Side-chain swaps in a minibinder against a SleB domain protein

The target is a cell wall hydrolase SleB domain-containing protein from Aureimonas.

Target sequence: MNISDVAANKAVRALSMLALCALAACQSTDMAELAPRKQVDPKDKECLARAMYFESNRSSDEGMLAVGTVVMNRVGSESYPETVCGVVGQKNQFASGVMTRPMKAGKERAERVAEAVLQGERHALVGNAMYFHTAGLSFGYPNMNYVAVAGGNAFYQRLSRQLREGRRMTSQSEARSAQAAHMAAGNPIVMSIAPEAEPANRNGAGSGILQALKAAQVDRK

Starting binder sequence: NELREKALKIIADFYTLIVAQLAKQEEDDASKKFLEKLEKLIEKVEKNGDSAKEIAEAVLKFMKDNKKFFAKHGLIDIYEIFEDLFEDVLDKAQ

The two are predicted to dock like this:
Amino acid sequence: MNISDVAANKAVRALSMLALCALAACQSTDMAELAPRKQVDPKDKECLARAMYFESNRSSDEGMLAVGTVVMNRVGSESYPETVCGVVGQKNQFASGVMTRPMKAGKERAERVAEAVLQGERHALVGNAMYFHTAGLSFGYPNMNYVAVAGGNAFYQRLSRQLREGRRMTSQSEARSAQAAHMAAGNPIVMSIAPEAEPANRNGAGSGILQALKAAQVDRK
Amino acid sequence: NELREKALKIIADFYTLIVAQLAKQEEDDASKKFLEKLEKLIEKVEKNGDSAKEIAEAVLKFMKDNKKFFAKHGLIDIYEIFEDLFEDVLDKAQ
């Protein structure tokens, strides 16, 4: 939505040619200048862009949209701070230095997607999910219902014991398939063209679980 | 048996997710000590041949004893997920 609004704002510059324009479909460009736009708090935009930049693939609009959707879901939850900057600045919740490190290449993308989220855009499949981890990890637990994979992250809902009773959990693979079906039904989401990452799942030949876990951590990239 | 193997897999995934979350943060002495304690617990339950029930009880106790660390290090969501899973193990172990 906001990406389209940026294009609509650029169409406002065509006002100087009003007297000569006779296009039936384009006659409404003057009215686009008058369309209401939501005021965006610059602090909210900056904090949200920072979360997107430091938590997702910096080339992925979808990944940034998914992270931003999680941030806004947390803002709306009584379990989290009420403000965007409060949520993003929660100690140890986001990448180290999220509030202070410079944003370099990819900053403009993060700012654009943050604007879109503050204008009301959401990742349709993330829904009300409030959690994510690196897509290089994959778990099949009944209380981790995966809903989307985007920008190098896997997004999931935590299901209470009561909610998961009689309900099948969704794996990362099933979330990817549901995402493809969503798009095929004509509900497109900007998707990263980055290759799908499979978790490194070789157990080490070591003698114990701990040694195998440390070996698996090294193989994840 | 199958339940014990499931409990050991749950611990392994618990450890893996904690390490992934802590890797996003600046390393500190508290995190090092916490991981050492968890690693020792894993080694102990594996070496002793603990039953699934004993494994789940030991990990749940470890989690309760260290709950403030989970909260301070952005791990409370991981805590709640795995608390639920280990309680499931206890329920099945009867």

All structures and binding effects described here are computed, and none is measured.

With I42W, the binder is predicted to end up binding better. Ile42, in the binder's second helix, only grazes the target's Ile209, and Trp42 makes no lasting contact with the target. The contacts do not explain the gain, though the large ring might help by settling the binder's own fold. This variant becomes the incumbent, the design that later swaps build on and are compared with.

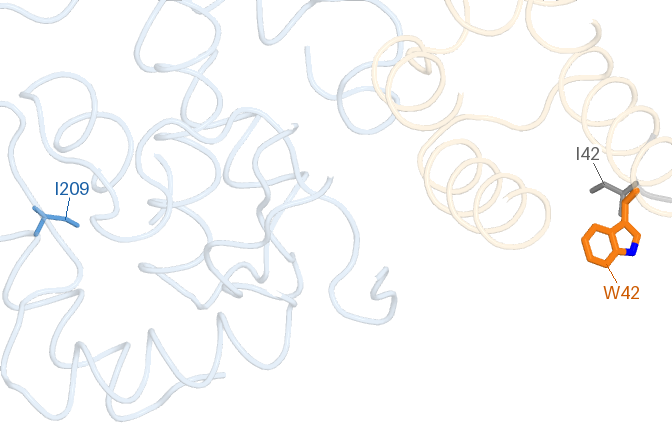
I42W is shown near the target's Ile209, with the old side chain gray, the new one orange and target residues blue. These views use one predicted model apiece and draw its polar contacts as dashes; the text counts only contacts that most of the models share.

The E26R variant probably binds about as strongly as the incumbent. Glu and Arg alike merely brush the target's Ser96 from this binder loop, which may be why reversing the charge matters little. A new salt bridge from the binder's Glu87 to the target's Arg161 brings no evident benefit, and the swap is dropped.

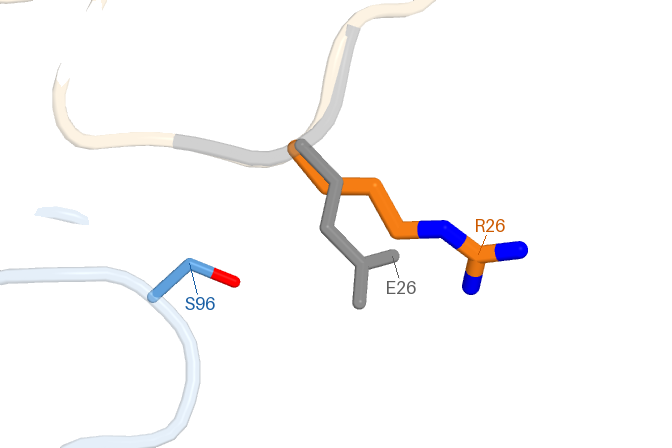
E26R is shown beside the target's Ser96, with the old binder laid onto the new pose.

Following Q21H+A23G+D77N, predicted binding is enhanced. In helix 1, His21 keeps the hydrogen bond Gln21 made to the backbone of the target's Asn92, and position 23 stays out of contact. In helix 4, Asn77 rests against the target's Tyr131 as Asp77 did, but trades a hydrogen bond to Tyr80 for bonds to Tyr156 and Arg158. The binder's Gln25 also moves its hydrogen bond from the backbone of Asn92 to that of Phe94. An amide can both donate and accept hydrogen bonds, making Asn77 a plausible contributor, but the swaps arrive together and none can claim the credit. All three enter the incumbent.

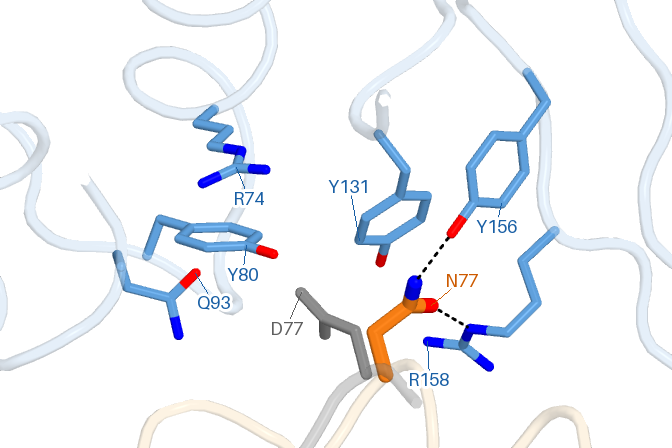
D77N is shown among target residues including Tyr80, Tyr131, Tyr156 and Arg158.

Under I10F, the modelled interface becomes much weaker. Both Ile10 and Phe10 lie against the target's Tyr141 from helix 1, so no lost contact accounts for this. The rigid, bulkier ring may fit the available space poorly. Ile10 stays.

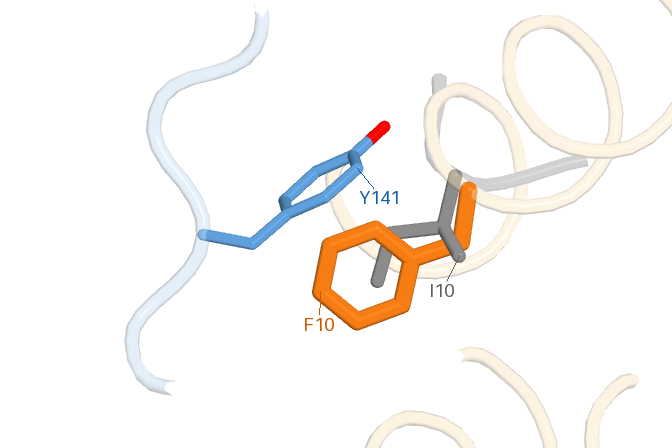
I10F is shown next to the target's Tyr141.

The sequence containing N77Q+D84E+E87W is predicted to bind more loosely. In helix 4, the longer Gln77 still meets the target's Tyr131 but loses the hydrogen bonds to Tyr156 and Arg158. Glu84 keeps its links to the target's Asn143 and Arg164, while the salt bridge to Arg161 gives way to a hydrogen bond with that residue's backbone. Trp87 gives up a faint contact with Arg161, and the binder sits differently. These polar contacts may depend on side-chain length, though the swaps cannot be judged separately. The incumbent stands.

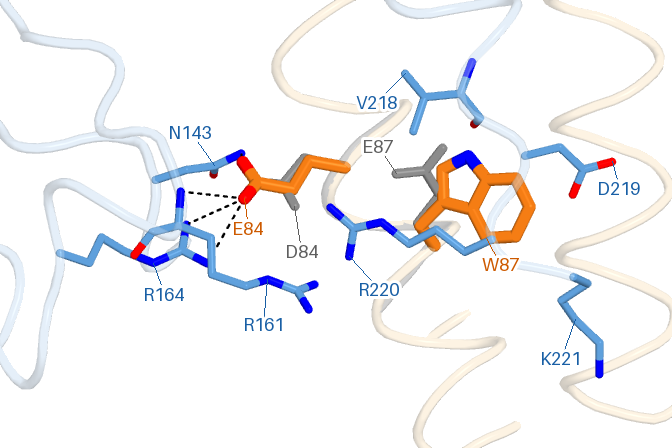
D84E and E87W are shown with target residues including Asn143, Arg161 and Arg164, the old binder laid onto the new pose.

With D13E+L17F+Q25H, the binder is expected to bind far worse. Glu13 preserves the contacts of Asp13 with the target's Phe139 and Tyr141. Phe17 adds the target's Met144 to its neighbours His133 and Phe139, and His25 hydrogen-bonds to the backbones of both Asn92 and Phe94. Added contacts evidently need not mean a better fit. The binder shifts on the target, perhaps to accommodate the larger side chains, and the swaps are discarded.

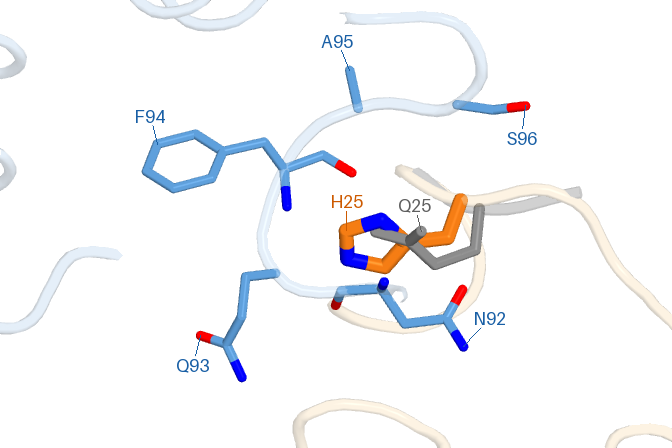
Q25H is shown along the target's Asn92 to Ser96, with the old binder laid onto the new pose.

The L85Y variant probably binds much less strongly. Leu85, in helix 4, nestles against the target's loop residues Tyr141, Pro142 and Asn143. Tyr85 loses Asn143, which now lies against the binder's Ile81, and its hydroxyl gains no hydrogen bond to the target. This spot seems to suit a compact aliphatic side chain, and Leu85 remains.

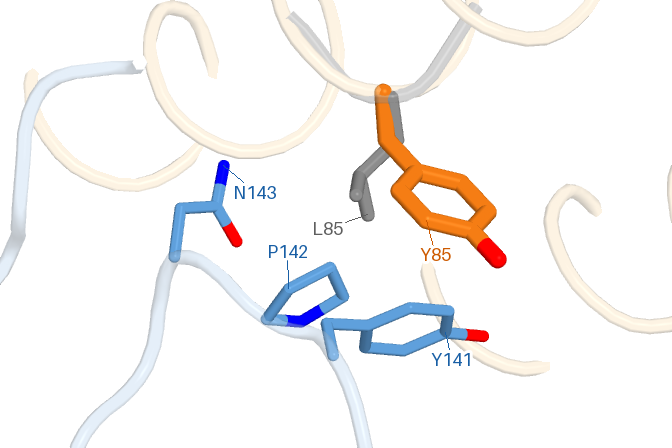
L85Y is shown against the target's Tyr141, Pro142 and Asn143.

Following L17H+N77D+E80L, predicted binding is sharply reduced. The more polar His17 keeps the target's Phe139 but loses His133. Returning to Asp77 removes the hydrogen bonds to the target's Tyr156 and Arg158, and Leu80 touches Arg158 without the salt bridge that Glu80 made. Any of these losses could contribute, and new hydrogen bonds to the target's Asn92 and Gln93 do not make up for them. The incumbent is unchanged.

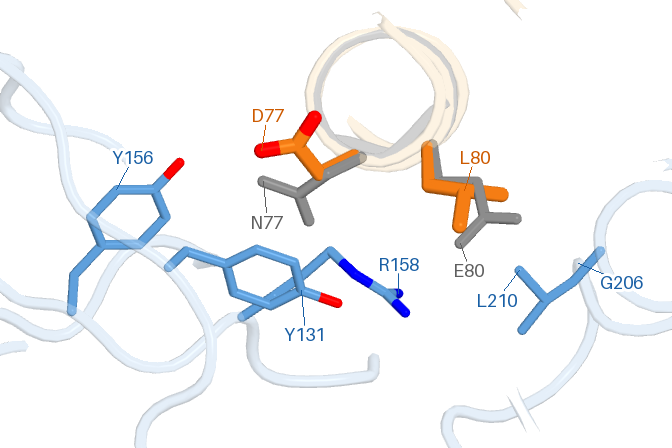
N77D and E80L are shown near the target's Tyr131, Tyr156 and Arg158, with the old binder laid onto the new pose.

Under G74V+N77K+I81Y, the interface is predicted to become far weaker. The variant cannot be placed reliably, so only the old contacts offer clues. The binder's Gly74 skims the target's Lys91 to Gln93 from a loop, while Ile81 sits against the target's Met144, Tyr156 and Arg158. Val and Tyr could crowd those sites, and Lys77 could put a positive charge near Arg158. None is kept.

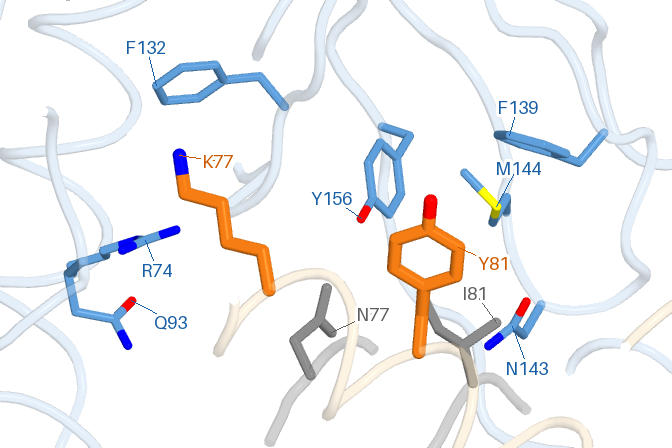
I81Y and N77K are shown with target residues including Phe139, Asn143, Met144 and Tyr156.

The sequence containing E80D is expected to bind with roughly unchanged tightness. Although shorter, Asp80 still lies against the target's Arg158 and forms the salt bridge, so either acid appears to serve. The incumbent keeps Glu80.

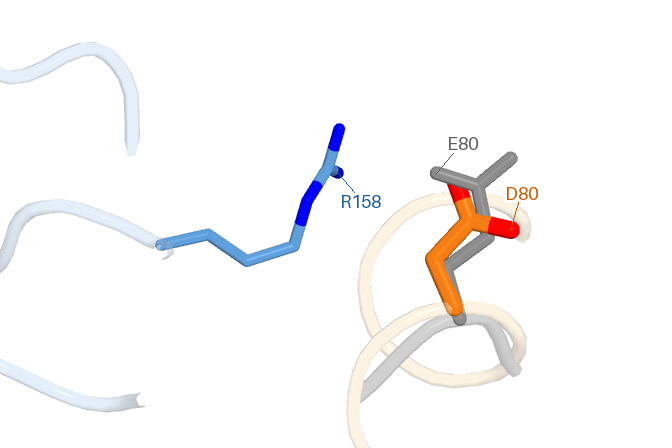
E80D is shown beside the target's Arg158.

With A20Y+D88K+D91E, the modelled binder ends up binding about as well as before. Ala20 in helix 1 hardly reaches the target's Leu137, whereas Tyr20 contacts His133, Thr134 and Leu137 and hydrogen-bonds to the Thr134 backbone. Lys88 forfeits the salt bridges of Asp88 to the target's Arg161 and Arg164, while Glu91 retains the one to Arg161. Hydrogen bonds around the target's Asn92 also rearrange. Gains and losses may cancel, or each may be small. The swaps are not carried forward.

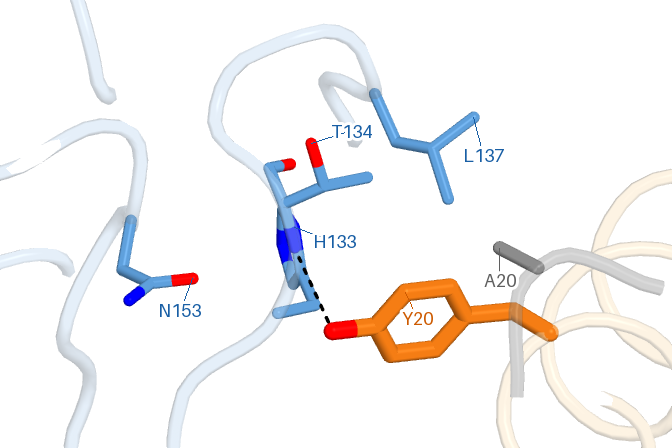
A20Y is shown with the target's His133, Thr134, Leu137 and Asn153.

The Q25N+K72L+I81V variant probably binds far less strongly. The shorter Asn25 loses its hydrogen bond to the backbone of the target's Phe94 and only skims that loop. Val81 keeps its backbone bond to the target's Asn143 but no longer reaches Tyr156. Leu72, in helix 3, retains the backbone bond to the target's Asn92. The shortened side chains are the likelier causes, though neither is tested alone, and the incumbent holds.

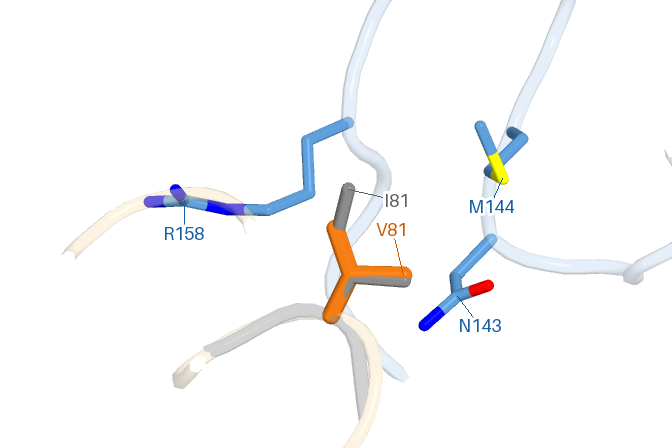
I81V is shown with the target's Asn143, Met144 and Arg158, the old binder laid onto the new pose.

Following E5K+K72D+D91E, predicted binding is essentially unaltered. Binder position 5 stays off the interface, and Glu91 preserves the salt bridge to the target's Arg161. Position 72 bonds to the target's Asn92 through its own backbone, which may explain why a charge reversal is tolerated. These swaps are set aside.

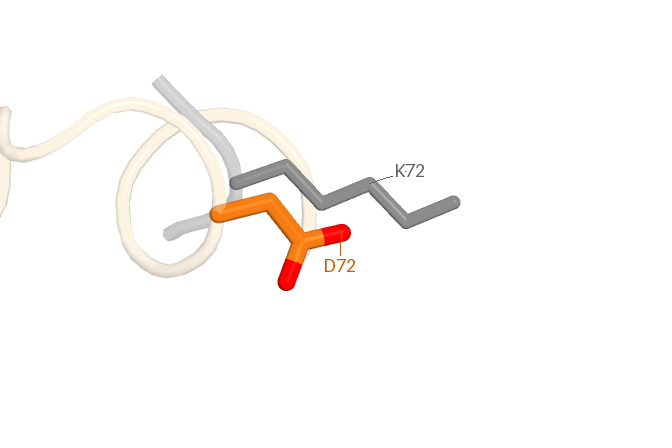
K72D is shown with no target residue close enough to be drawn.

Under E80G, the computed interface becomes neither clearly stronger nor weaker. The salt bridge to the target's Arg158 disappears, as does the hydrogen bond from the binder's Asn77 to that arginine. Both therefore look dispensable here, perhaps because water competes well for such polar contacts. Glu80 stays in the incumbent.

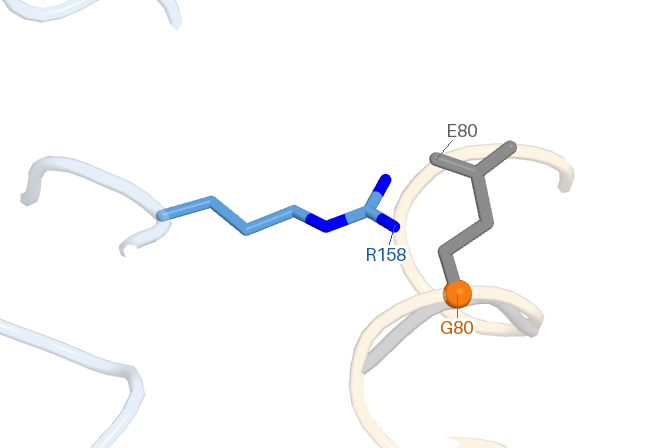
E80G is shown near the target's Arg158.

The sequence containing D13M is predicted to bind much more loosely. Asp13, in helix 1, lies against the target's Phe139 and Tyr141 and hydrogen-bonds to the latter. With Met, no dependable binding arrangement emerges. A greasy side chain might seem suited to aromatic neighbours, but the site appears to prefer a short hydrogen-bond acceptor. Asp13 is retained.

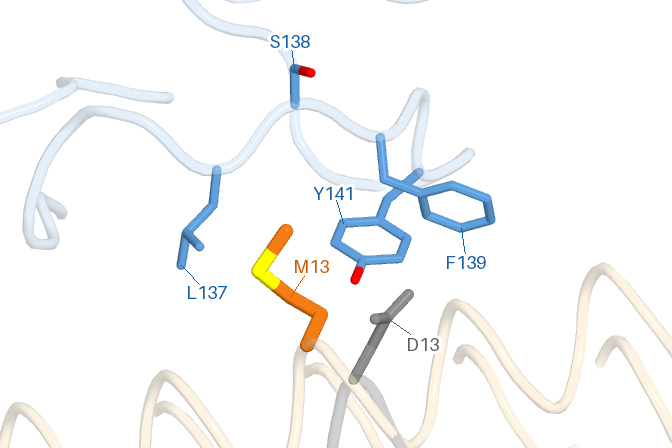
D13M is shown with the target's Leu137, Ser138, Phe139 and Tyr141.

With K72M+H73R+I81R, the binder is expected to bind far worse, and its position on the target becomes uncertain. In the incumbent, Lys72 holds the target's Asn92 through the binder backbone and His73 only brushes it. Arg81 would put a positive charge into a largely nonpolar contact beside the target's Arg158, a plausible but unisolated cause. The swaps are dropped.

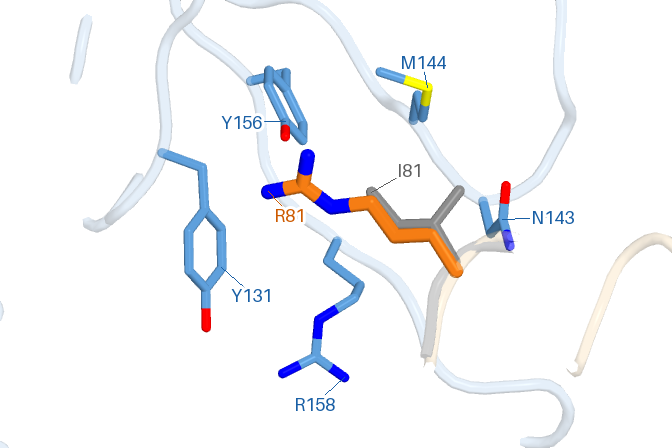
I81R is shown with target residues including Met144, Tyr156 and Arg158, the variant laid onto the earlier design's pose.

The I10L variant probably binds about as strongly as the incumbent. Leu10 keeps the contact with the target's Tyr141. Set beside the Phe result, this suggests that the position accepts aliphatic side chains of this size but not a bulky ring. Ile10 remains.

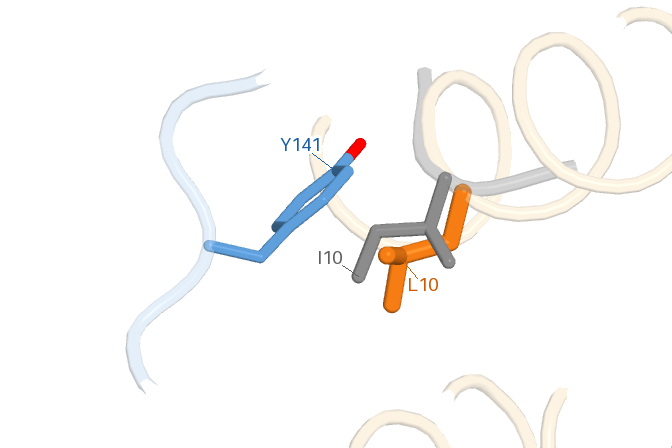
I10L is shown next to the target's Tyr141.

The best design overall carries Q21H+A23G+I42W+D77N. It is predicted to bind better than the starting design, with a confidently modelled interface.

Final binder sequence: NELREKALKIIADFYTLIVAHLGKQEEDDASKKFLEKLEKLWEKVEKNGDSAKEIAEAVLKFMKDNKKFFAKHGLINIYEIFEDLFEDVLDKAQ

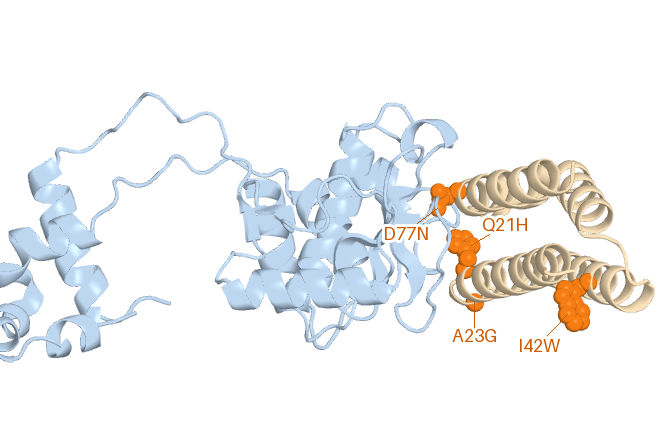
The final complex is shown with the target pale blue, the binder pale orange and the side chains that differ from the start as orange spheres.

The predictions favor a close fit of binder helices 1 and 4 around the target's loop from Phe139 to Asn143. Single swaps give the clearest guidance: Ile or Leu at 10, Asp at 13 and Leu at 85, avoiding aromatic rings at 10 and 85 and Met at 13. Trp at 42 is also favored, although it makes no lasting target contact.

Combined swaps point more tentatively to Leu17 against the target's His133 and Phe139, Ile81 against Met144 and Tyr156, Asn77 bonding to Tyr156, and Gln25 reaching the Phe94 backbone. Every variant that replaces one of these is predicted to bind worse. Acids at binder positions 84, 88 and 91 complement the target's Arg161 and Arg164, though none is shown to be essential, and positions 26, 72 and 80 appear tolerant. Overall, the predictions favor side chains of well-matched size over extra bulk or additional salt bridges.